Edits to an antibody against a RelE/StbE family mRNA interferase toxin

The target is a bacterial type II toxin-antitoxin system mRNA interferase toxin of the RelE/StbE family.

Target sequence: MIKVVFTPHFRKSYKKLVKNSEKLKSVIHEKLKLFERNPLDPSLKNHNLKGKLKGYRAIVIGYDLRAIFRCEDEIVIFFDIGTHDEVYGG

Starting antibody, heavy chain (HC) and light chain (LC) variable domains, each numbered sequentially from its first residue: VH: EVQLQQSGTVLARPGASVKMSCKASGYTSRVATYHWVKQRPGQGLEWIGTIDDKRRHTSYNQKFKGKAKLTAVTSASTAYMEVSSLTNEDSAVYYCTRSVYTRSDIEVYWGQGTSVTVSS VL: DVLMTQTPLSLPVSLGDQASISCRSSQSLEPLLGDYFLEWYLQKPGQSPKLLIYKASNRASGVPDRFSGSGSGTDFTLKISRVEAEDLGVYYCFQDDDGGTFGGGTKLEIK

Backbone model:
């Protein structure tokens, strides 16, 4: 059974995103629940990241939003969520 | 079985700094979060801050920003806290915790505490 | 910062009594997928705190079923259905939703 962890930084980023949008909160929850059921669902666009984030993966939450994670042993660890520039920049 | 061993008792002078450690033994290769907690004699628990073992992201209680500095060495399974510009108010027991939250479960371990005494 | 107001500060009981401890946060805690990052701890004299409840309502491994947690939003409660001598000590709530904050503690003691 795949175990999912949300890091403190992910949770902080999540709170910022949903503070002003109940609609975005619902979208994020729907995508994360879908990930738990079927992480390879095509609508997630689950893909490897390159460059500075090589070794990490992303799923697409919405238009510009990504959730960044890594698989380690049998644990999926979400490290960040935000716009492409927010999660990719750095 | 995971155990957290904290560094030994510190006797310090005002104005000095102290760096204490928290070493996990029996550790599996899981990503973890460390919290540091202060407890003065006869008083409650006070959260200092958190460090994310893998990415080294930190979050601090506003009261301790600039006062405490959290670091970690993942390959050594050890978290560190440095407390600077010591005063009598810093005399306390300092705990570390190591936690892994999953959707279905939690693992939380506490160290035995490090006693710091600042003599004027 | 999120403040956690814990009541009562002292809770004298007789063994076998039901006990109830409240924590209130200064702002609504934001659950993630229904999970609140709210914990309850027991600290006995001379010991490190021990986890009792996580995610507001889940008992940690090895915790007796007389302990239960509940709540949502700003209001959270720990209940002990039948107090035993081993339950005496100081109880703390802890939110890990936005930074970290402990409640002020509740001393459970014999009348």

The structures are computed, and each outcome is a structure prediction model's judgment of the interface; nothing here has been confirmed by experiment.

Problem: Take the starting antibody as the reference. Is the variant with HC R55→K (in CDR-H2) and LC P31→L (in CDR-L1) an improvement over it for binding the target?

Solution: No, it's a step backward, and the predicted loss is large. HC R55 lies against the target's Y56 and F79, while K55 holds no lasting contact. LC L31 gains the target's F6, R11 and Y14, where P31 only grazed Y14 and H29. Nearby, LC E30 loses its salt bridge with the target's K25. Replacing proline may loosen the loop, but the two edits came together, so neither can be blamed alone. The reference stays as it was.

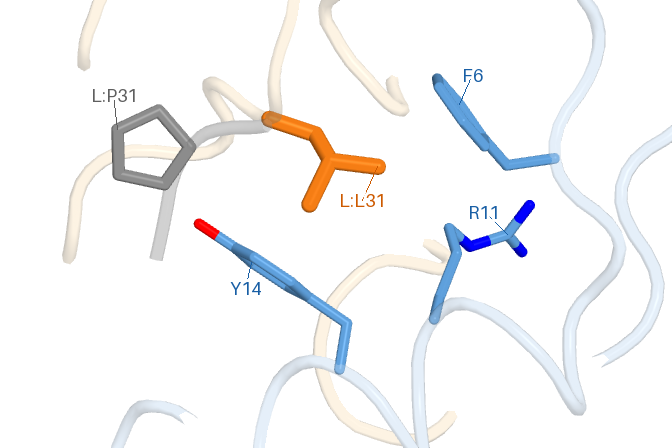
LC P31→L near the target's F6, R11 and Y14, with the old side chain in gray, the new one in orange and the target's residues in blue. The close-ups each come from a single predicted structure, whose polar contacts are dashed; the text follows the consensus of the predictions, so the two can differ.

Problem: If D96→Q went into LC, in CDR-L3, would the complex with the target be more or less stable?

Solution: More stable, according to the prediction, by a plain margin. D96 makes a salt bridge with the target's R11, and its backbone hydrogen-bonds to the same residue. Q96 keeps the backbone bond and gives up the salt bridge. On contacts alone one would expect a loss, so they don't explain the gain. Q96 is carried forward into the reference.

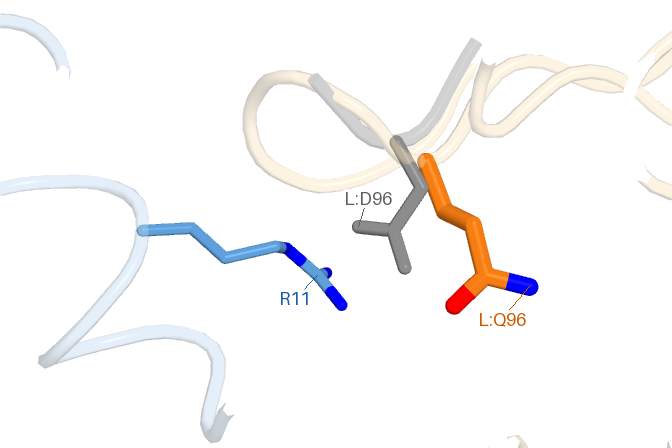
LC D96→Q beside the target's R11.

Problem: When you have a moment, I would like to know how the variant with HC D52→Y (CDR-H2) and LC F37→I (CDR-L1) compares with the reference in its affinity for the target.

Solution: It is predicted to fall short of the reference. HC D52 only brushes the target's T7 and P8; Y52 rests on H9 instead. LC I37 still touches R11, as F37 did. The whole binder also shifts: HC R103 trades its contacts with V4, F6 and E36 for a salt bridge with E74, and HC Y101 reaches V5. Perhaps the bulky tyrosine suits the spot poorly, but with two edits and a moved binder that stays a guess. Neither edit is kept.

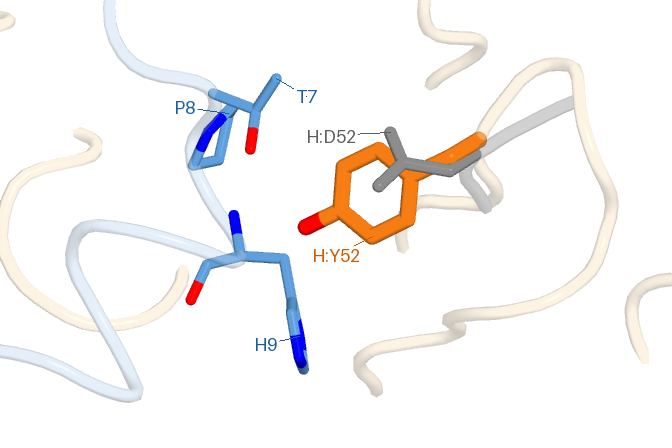
HC D52→Y near the target's T7, P8 and H9, with the old binder laid onto the new pose.

Problem: Can you tell me whether LC L33→Y, in CDR-L1, improves or worsens binding to the target?

Solution: It worsens it, by prediction. L33 sits among the target's F6, H29, L32 and K33. Y33 touches all four and adds hydrogen bonds to the backbone of L32 and K33 and to E36. The listed cost is small: neighboring LC L32 loses the target's F10. So more bonds do not mean a better score here, possibly because a larger, polar side chain fits less comfortably among greasy neighbors. L33 stays.

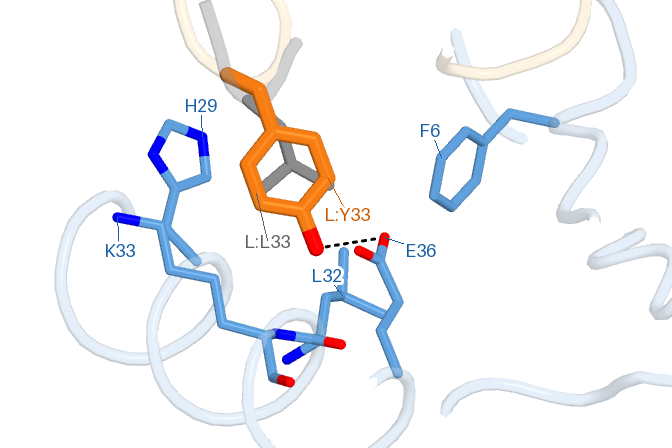
LC L33→Y among the target's F6, H29, L32, K33 and E36.

Problem: Would one anticipate the LC E30→L variant, again in CDR-L1, to bind the target less well than the reference?

Solution: Yes, weaker binding is anticipated by the model. E30 packs against the target's K15 and V18 and forms a salt bridge with K25. L30 keeps K15 and picks up Y14, but loses V18 and the charge pairing. Losing a negative charge beside lysines is a likely reason. The reference keeps E30.

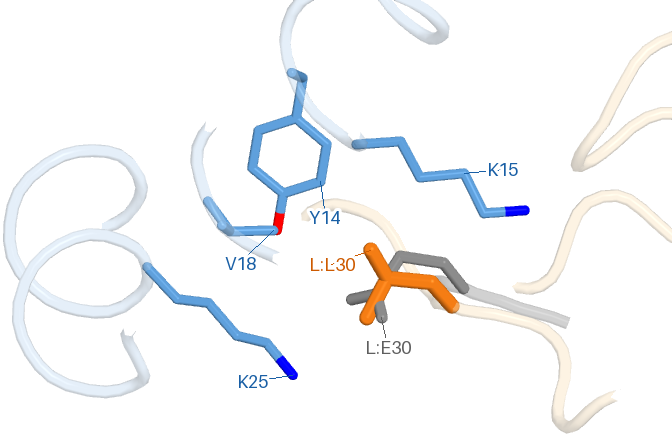
LC E30→L near the target's Y14, K15, V18 and K25.

Problem: Is this binder a worse binder after HC R30→Y, in CDR-H1, than the reference is?

Solution: No, it is predicted to bind about the same. R30 makes only slight contact with the target's E72 and D73, and Y30 settles against E72. The arginine's charge near two acids is gone, the tyrosine's added contact is modest, and the two may roughly cancel. With no gain, the edit is not adopted.

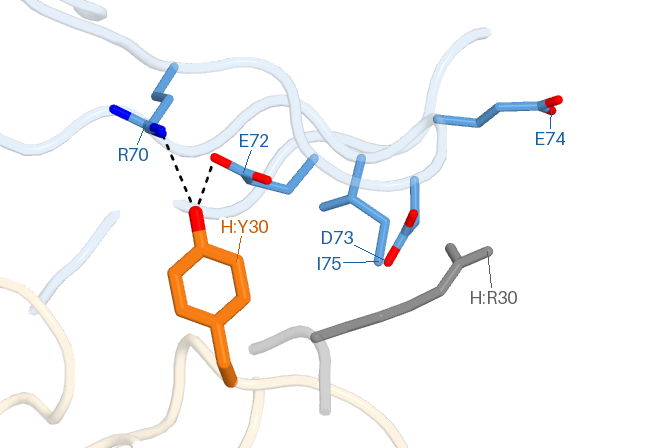
HC R30→Y near the target's R70, E72, D73, E74 and I75.

Problem: Is the variant with HC R103→K (CDR-H3) and LC L33→I (CDR-L1) an improvement over the reference for binding the target?

Solution: No, it's on par, by prediction. HC R103 packs on the target's F6 and E36, pairs its charge with E36 and shares a backbone hydrogen bond with V4. K103 lets all of that go, with only light touches on M1, K3, E74 and I75. LC I33 keeps F6, L32 and K33 but drops H29. Isoleucine is as greasy as leucine and nearly the same shape, which may be why it is tolerated. The loss around HC 103 looks large on paper, yet the prediction hardly registers it. The reference is unchanged.

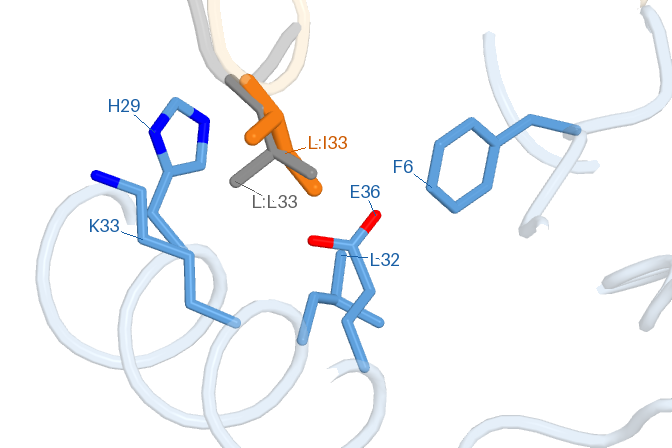
LC L33→I among the target's F6, H29, L32, K33 and E36.

Problem: If D52→M and R103→L both went into HC, in CDR-H2 and CDR-H3, would the complex with the target be more or less stable?

Solution: Less stable, and the predicted drop is large. In the reference, D52 grazes the target's T7 and P8, while R103 holds V4, F6 and E36. With both edits in, the model no longer settles on a believable placement of the binder, so there are no new contacts to interpret. Two charged residues became greasy at once, which may matter, but the result cannot be divided between them. Both are dropped.

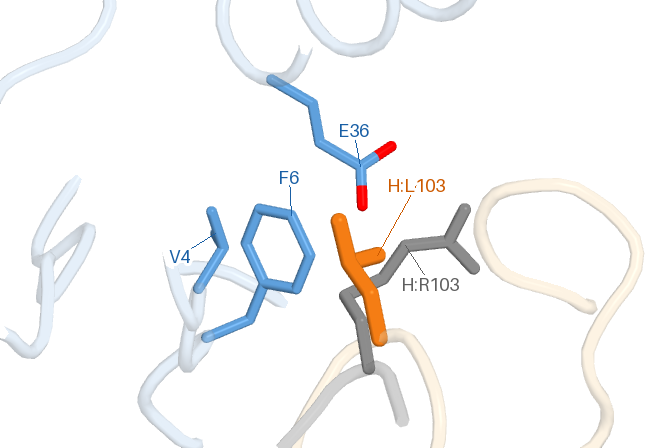
HC R103→L near the target's V4, F6 and E36.

Problem: When you have a moment, I would like to know how the LC P31→I variant, in CDR-L1, compares with the reference in its affinity for the target.

Solution: It is predicted to fall far short of the reference. P31 scarcely meets the target's Y14, while I31 packs on R11. LC D97 gains a salt bridge and a backbone hydrogen bond to R11, and the backbone of HC R30 bonds to D73. Against that, HC R103 loses F6 and LC E30 loses K15. The contact list looks no poorer, so the likelier cause is proline itself, whose stiff backbone may hold the loop in shape. P31 stays.

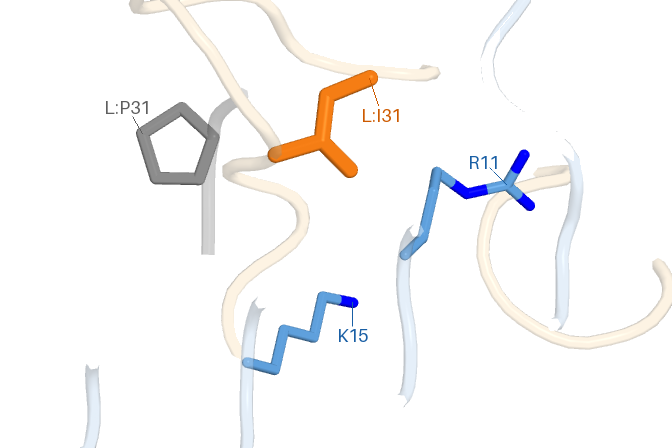
LC P31→I near the target's R11 and K15.

Problem: Can you tell me whether HC R55→H (CDR-H2) together with LC L33→A (CDR-L1) improves or worsens binding to the target?

Solution: It worsens it, and by a large predicted margin. HC H55 loses R55's packing on the target's F79, and nearby HC K54 loses its salt bridge with E72. LC A33 gives up F6, L32 and K33 and merely grazes H29. Alanine is probably too small to fill leucine's place, though the pair doesn't show how much of the loss belongs to each edit. The reference stands.

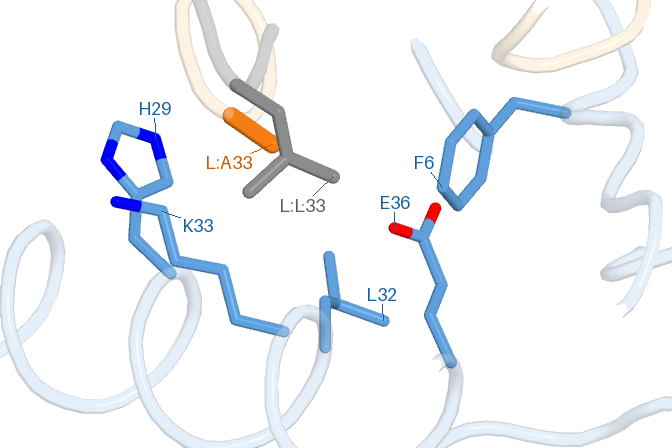
LC L33→A among the target's F6, H29, L32, K33 and E36.

Problem: Would one anticipate the variant with LC E30→L (CDR-L1) and LC Q96→K (CDR-L3) to bind the target less well than the reference?

Solution: No; one would anticipate better binding, by a plain predicted margin. L30 packs on the target's Y14, K15 and K25, giving up E30's salt bridge with K25. K96 keeps the backbone bond to R11. Elsewhere LC D98 pairs with K15, while HC R103 leaves V4, F6 and E36 and HC Y101 moves onto V5. E30→L alone was predicted to hurt, so its value seems to depend on its partner, though K96 has not been tried without it. The contacts don't settle why. Both edits join the reference.

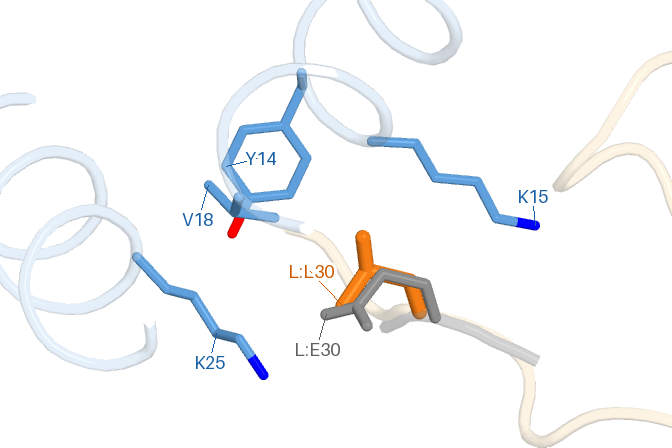
LC E30→L, here alongside Q96→K, near the target's Y14, K15, V18 and K25.

Problem: Is this binder a worse binder after HC R103→K, in CDR-H3, than the reference is?

Solution: No, it is predicted to bind about the same. R103 now packs on the target's E74 and I75. K103 stays on E74 and forms a salt bridge with it, while LC L33 also reaches E36. Both side chains are long and positive, so either can plausibly answer an acid. R103 is retained.

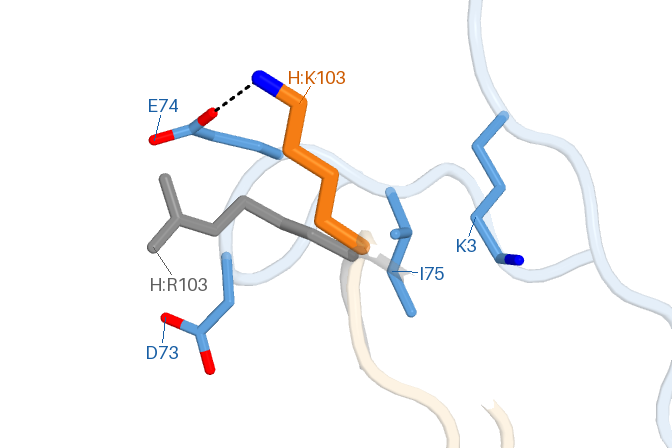
HC R103→K near the target's K3, D73, E74 and I75.

Problem: Is the variant with HC D52→E (CDR-H2) and LC L32→I (CDR-L1) an improvement over the reference for binding the target?

Solution: Yes, an improvement, by a plain predicted margin. HC D52 only skims the target's T7, P8 and H9. E52 packs on P8, and its side chain hydrogen-bonds to the backbone of H9. LC I32 keeps L32's contacts with F6, F10 and Y14 and adds R11. There are costs: HC T50 loses P8 and LC D98 loses its salt bridge with K15. Glutamate's extra length probably helps it reach, but the two edits share the credit. Both are carried forward.

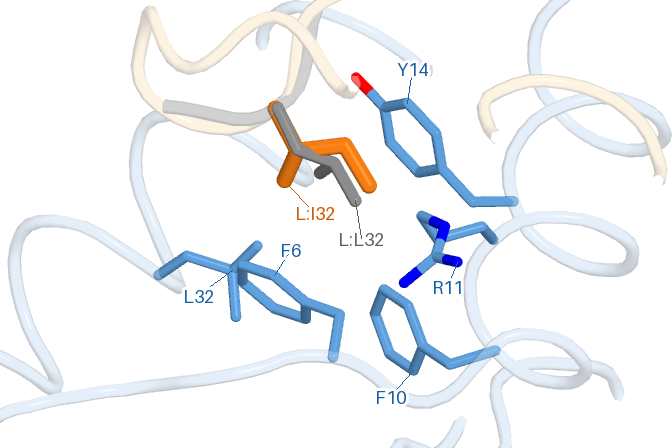
LC L32→I near the target's F6, F10, R11, Y14 and L32.

Problem: If R103→I went into HC, in CDR-H3, would the complex with the target be more or less stable?

Solution: About equally stable, by prediction. R103 packs on the target's E74 and forms a salt bridge with it. I103 cannot pair charges, but it packs on K3, E74 and I75. The extra greasy contact may make up for the lost charge pair. The reference keeps R103.

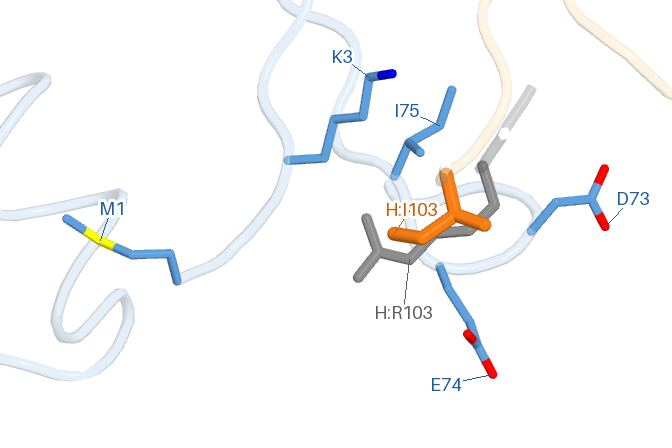
HC R103→I near the target's M1, K3, D73, E74 and I75.

Problem: When you have a moment, I would like to know how the variant with HC Y101→R (CDR-H3) and LC L33→V (CDR-L1) compares with the reference in its affinity for the target.

Solution: It is predicted to fall far short of the reference. HC R101 keeps Y101's contact with the target's V5 and adds I75. LC V33 holds L32 and K33 and gains H29, but loses F6 and E36. HC R30 also loses its salt bridge with D73. The shorter valine giving up F6 may be part of the trouble; how much belongs to R101 is unknown. Neither edit is kept.

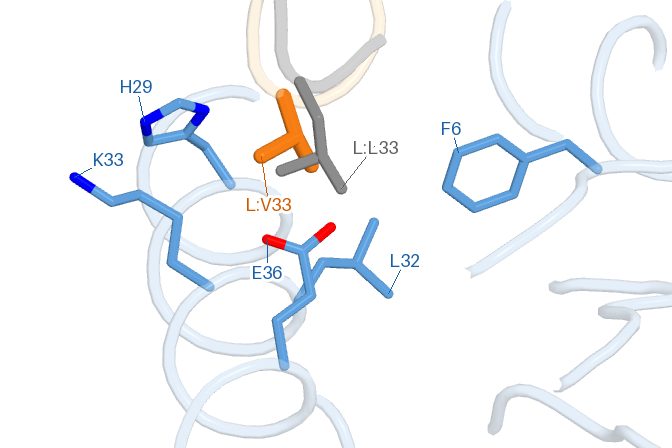
LC L33→V among the target's F6, H29, L32, K33 and E36.

Problem: Can you tell me whether LC K96→S, in CDR-L3, improves or worsens binding to the target?

Solution: It worsens it, with a large predicted loss. K96 bonds to the target's R11 through its backbone, although its own positive charge sits near that arginine. S96 keeps the backbone bond, adds another hydrogen bond to R11 and removes the like charge. Meanwhile HC V31 loses F79 and HC Y101 loses V5, but HC K54 and HC R103 gain contacts. The contacts don't explain so large a drop. K96 stays.

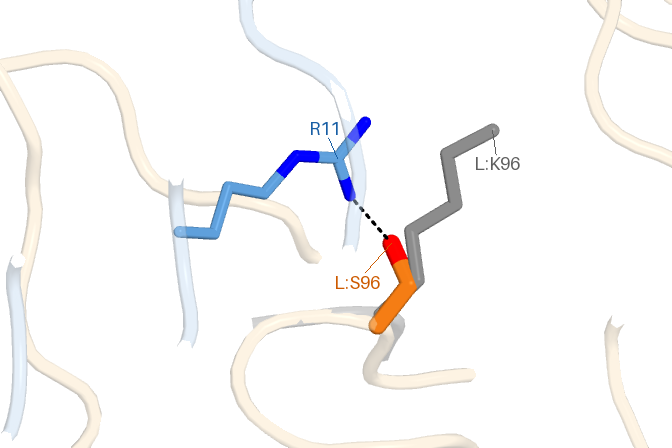
LC K96→S beside the target's R11.

Problem: Would one anticipate the variant with HC E52→Q (CDR-H2) and HC D105→N (CDR-H3) to bind the target less well than the reference?

Solution: Yes, weaker binding is anticipated by the model. Q52 loses both the packing on the target's P8 and the hydrogen bond to the backbone of H9, and just grazes F79. N105 has as marginal a role as D105, lightly touching K3 and now V5. Glutamine is about glutamate's size but uncharged, so the charge may matter at 52, although the edits were not separated. E52 and D105 remain.

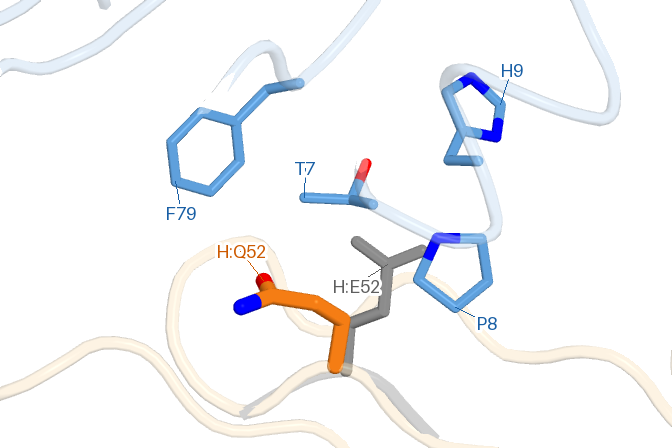
HC E52→Q near the target's T7, P8, H9 and F79.

Problem: Is this binder a worse binder after HC T102→I and HC R103→I, both in CDR-H3, than the reference is?

Solution: No, it is predicted to bind about the same. I102 touches the target's K3 and I75 as faintly as T102 did. I103 still packs on E74 but loses the salt bridge. That bond probably contributes little overall, since R103→I alone was also on par. The reference is unchanged.

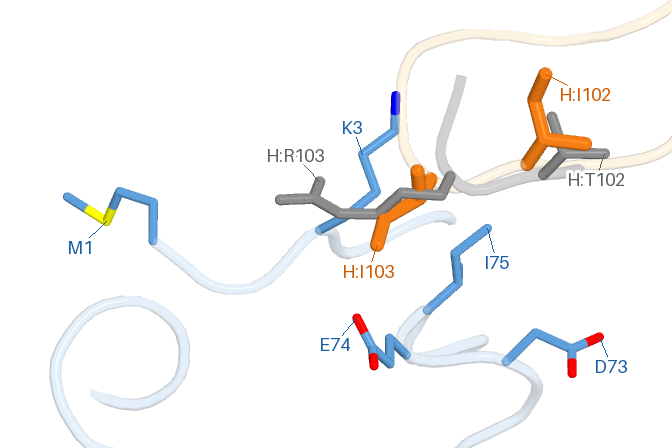
HC T102→I and R103→I near the target's M1, K3, D73, E74 and I75.

The reference now standing is the best design overall, predicted to be far better than the starting antibody. It carries HC D52→E, LC E30→L, LC L32→I and LC D96→K.

Best design: VH: EVQLQQSGTVLARPGASVKMSCKASGYTSRVATYHWVKQRPGQGLEWIGTIEDKRRHTSYNQKFKGKAKLTAVTSASTAYMEVSSLTNEDSAVYYCTRSVYTRSDIEVYWGQGTSVTVSS VL: DVLMTQTPLSLPVSLGDQASISCRSSQSLLPILGDYFLEWYLQKPGQSPKLLIYKASNRASGVPDRFSGSGSGTDFTLKISRVEAEDLGVYYCFQKDDGGTFGGGTKLEIK

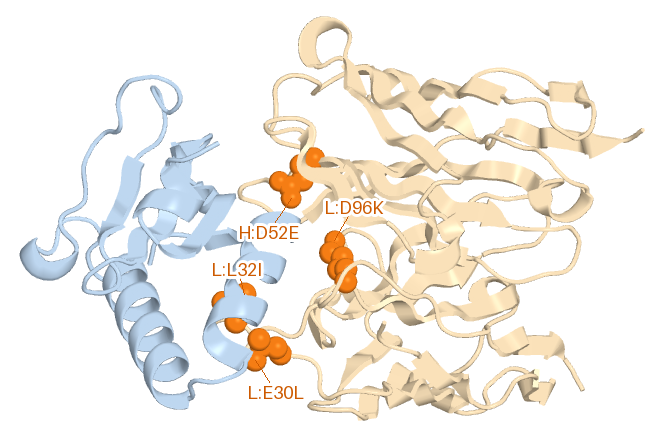
The whole final complex, with the target in pale blue, the binder in pale orange and the side chains that differ from the start as orange spheres.

What does this target want from a binder? The predictions favor a greasy CDR-L1. LC 32 and 33 sit by the target's F6, with F10 and Y14 near 32, and L32 and K33 near 33. Isoleucine works at 32, though its gain came with another edit. Leucine remains the choice at 33: tyrosine alone is worse, alanine and valine appear only in pairs that fare far worse, and isoleucine is on par in a pair. Proline is best left at 31, since both variants replacing it lose heavily, one of them with no other edit.

LC 30 and 96 are best considered together. Leucine at 30 is favored alongside lysine at 96 but not alongside glutamine. At 96, glutamine beats aspartate, and lysine should not give way to serine, for reasons the contacts don't reveal.

On HC, the predictions favor glutamate at 52, long enough to reach P8 and the backbone of H9. Tyrosine, methionine and glutamine there all belong to losing pairs. Arginine at 55, against Y56 and F79, is prudent to keep, as is tyrosine at 101, against V5, though neither has been tested alone. HC 30 and 103 are more forgiving: tyrosine is on par at 30, as are lysine and isoleucine at 103. Above all, avoid judging an edit by its count of bonds, because several variants here gain hydrogen bonds and are still predicted to bind less well.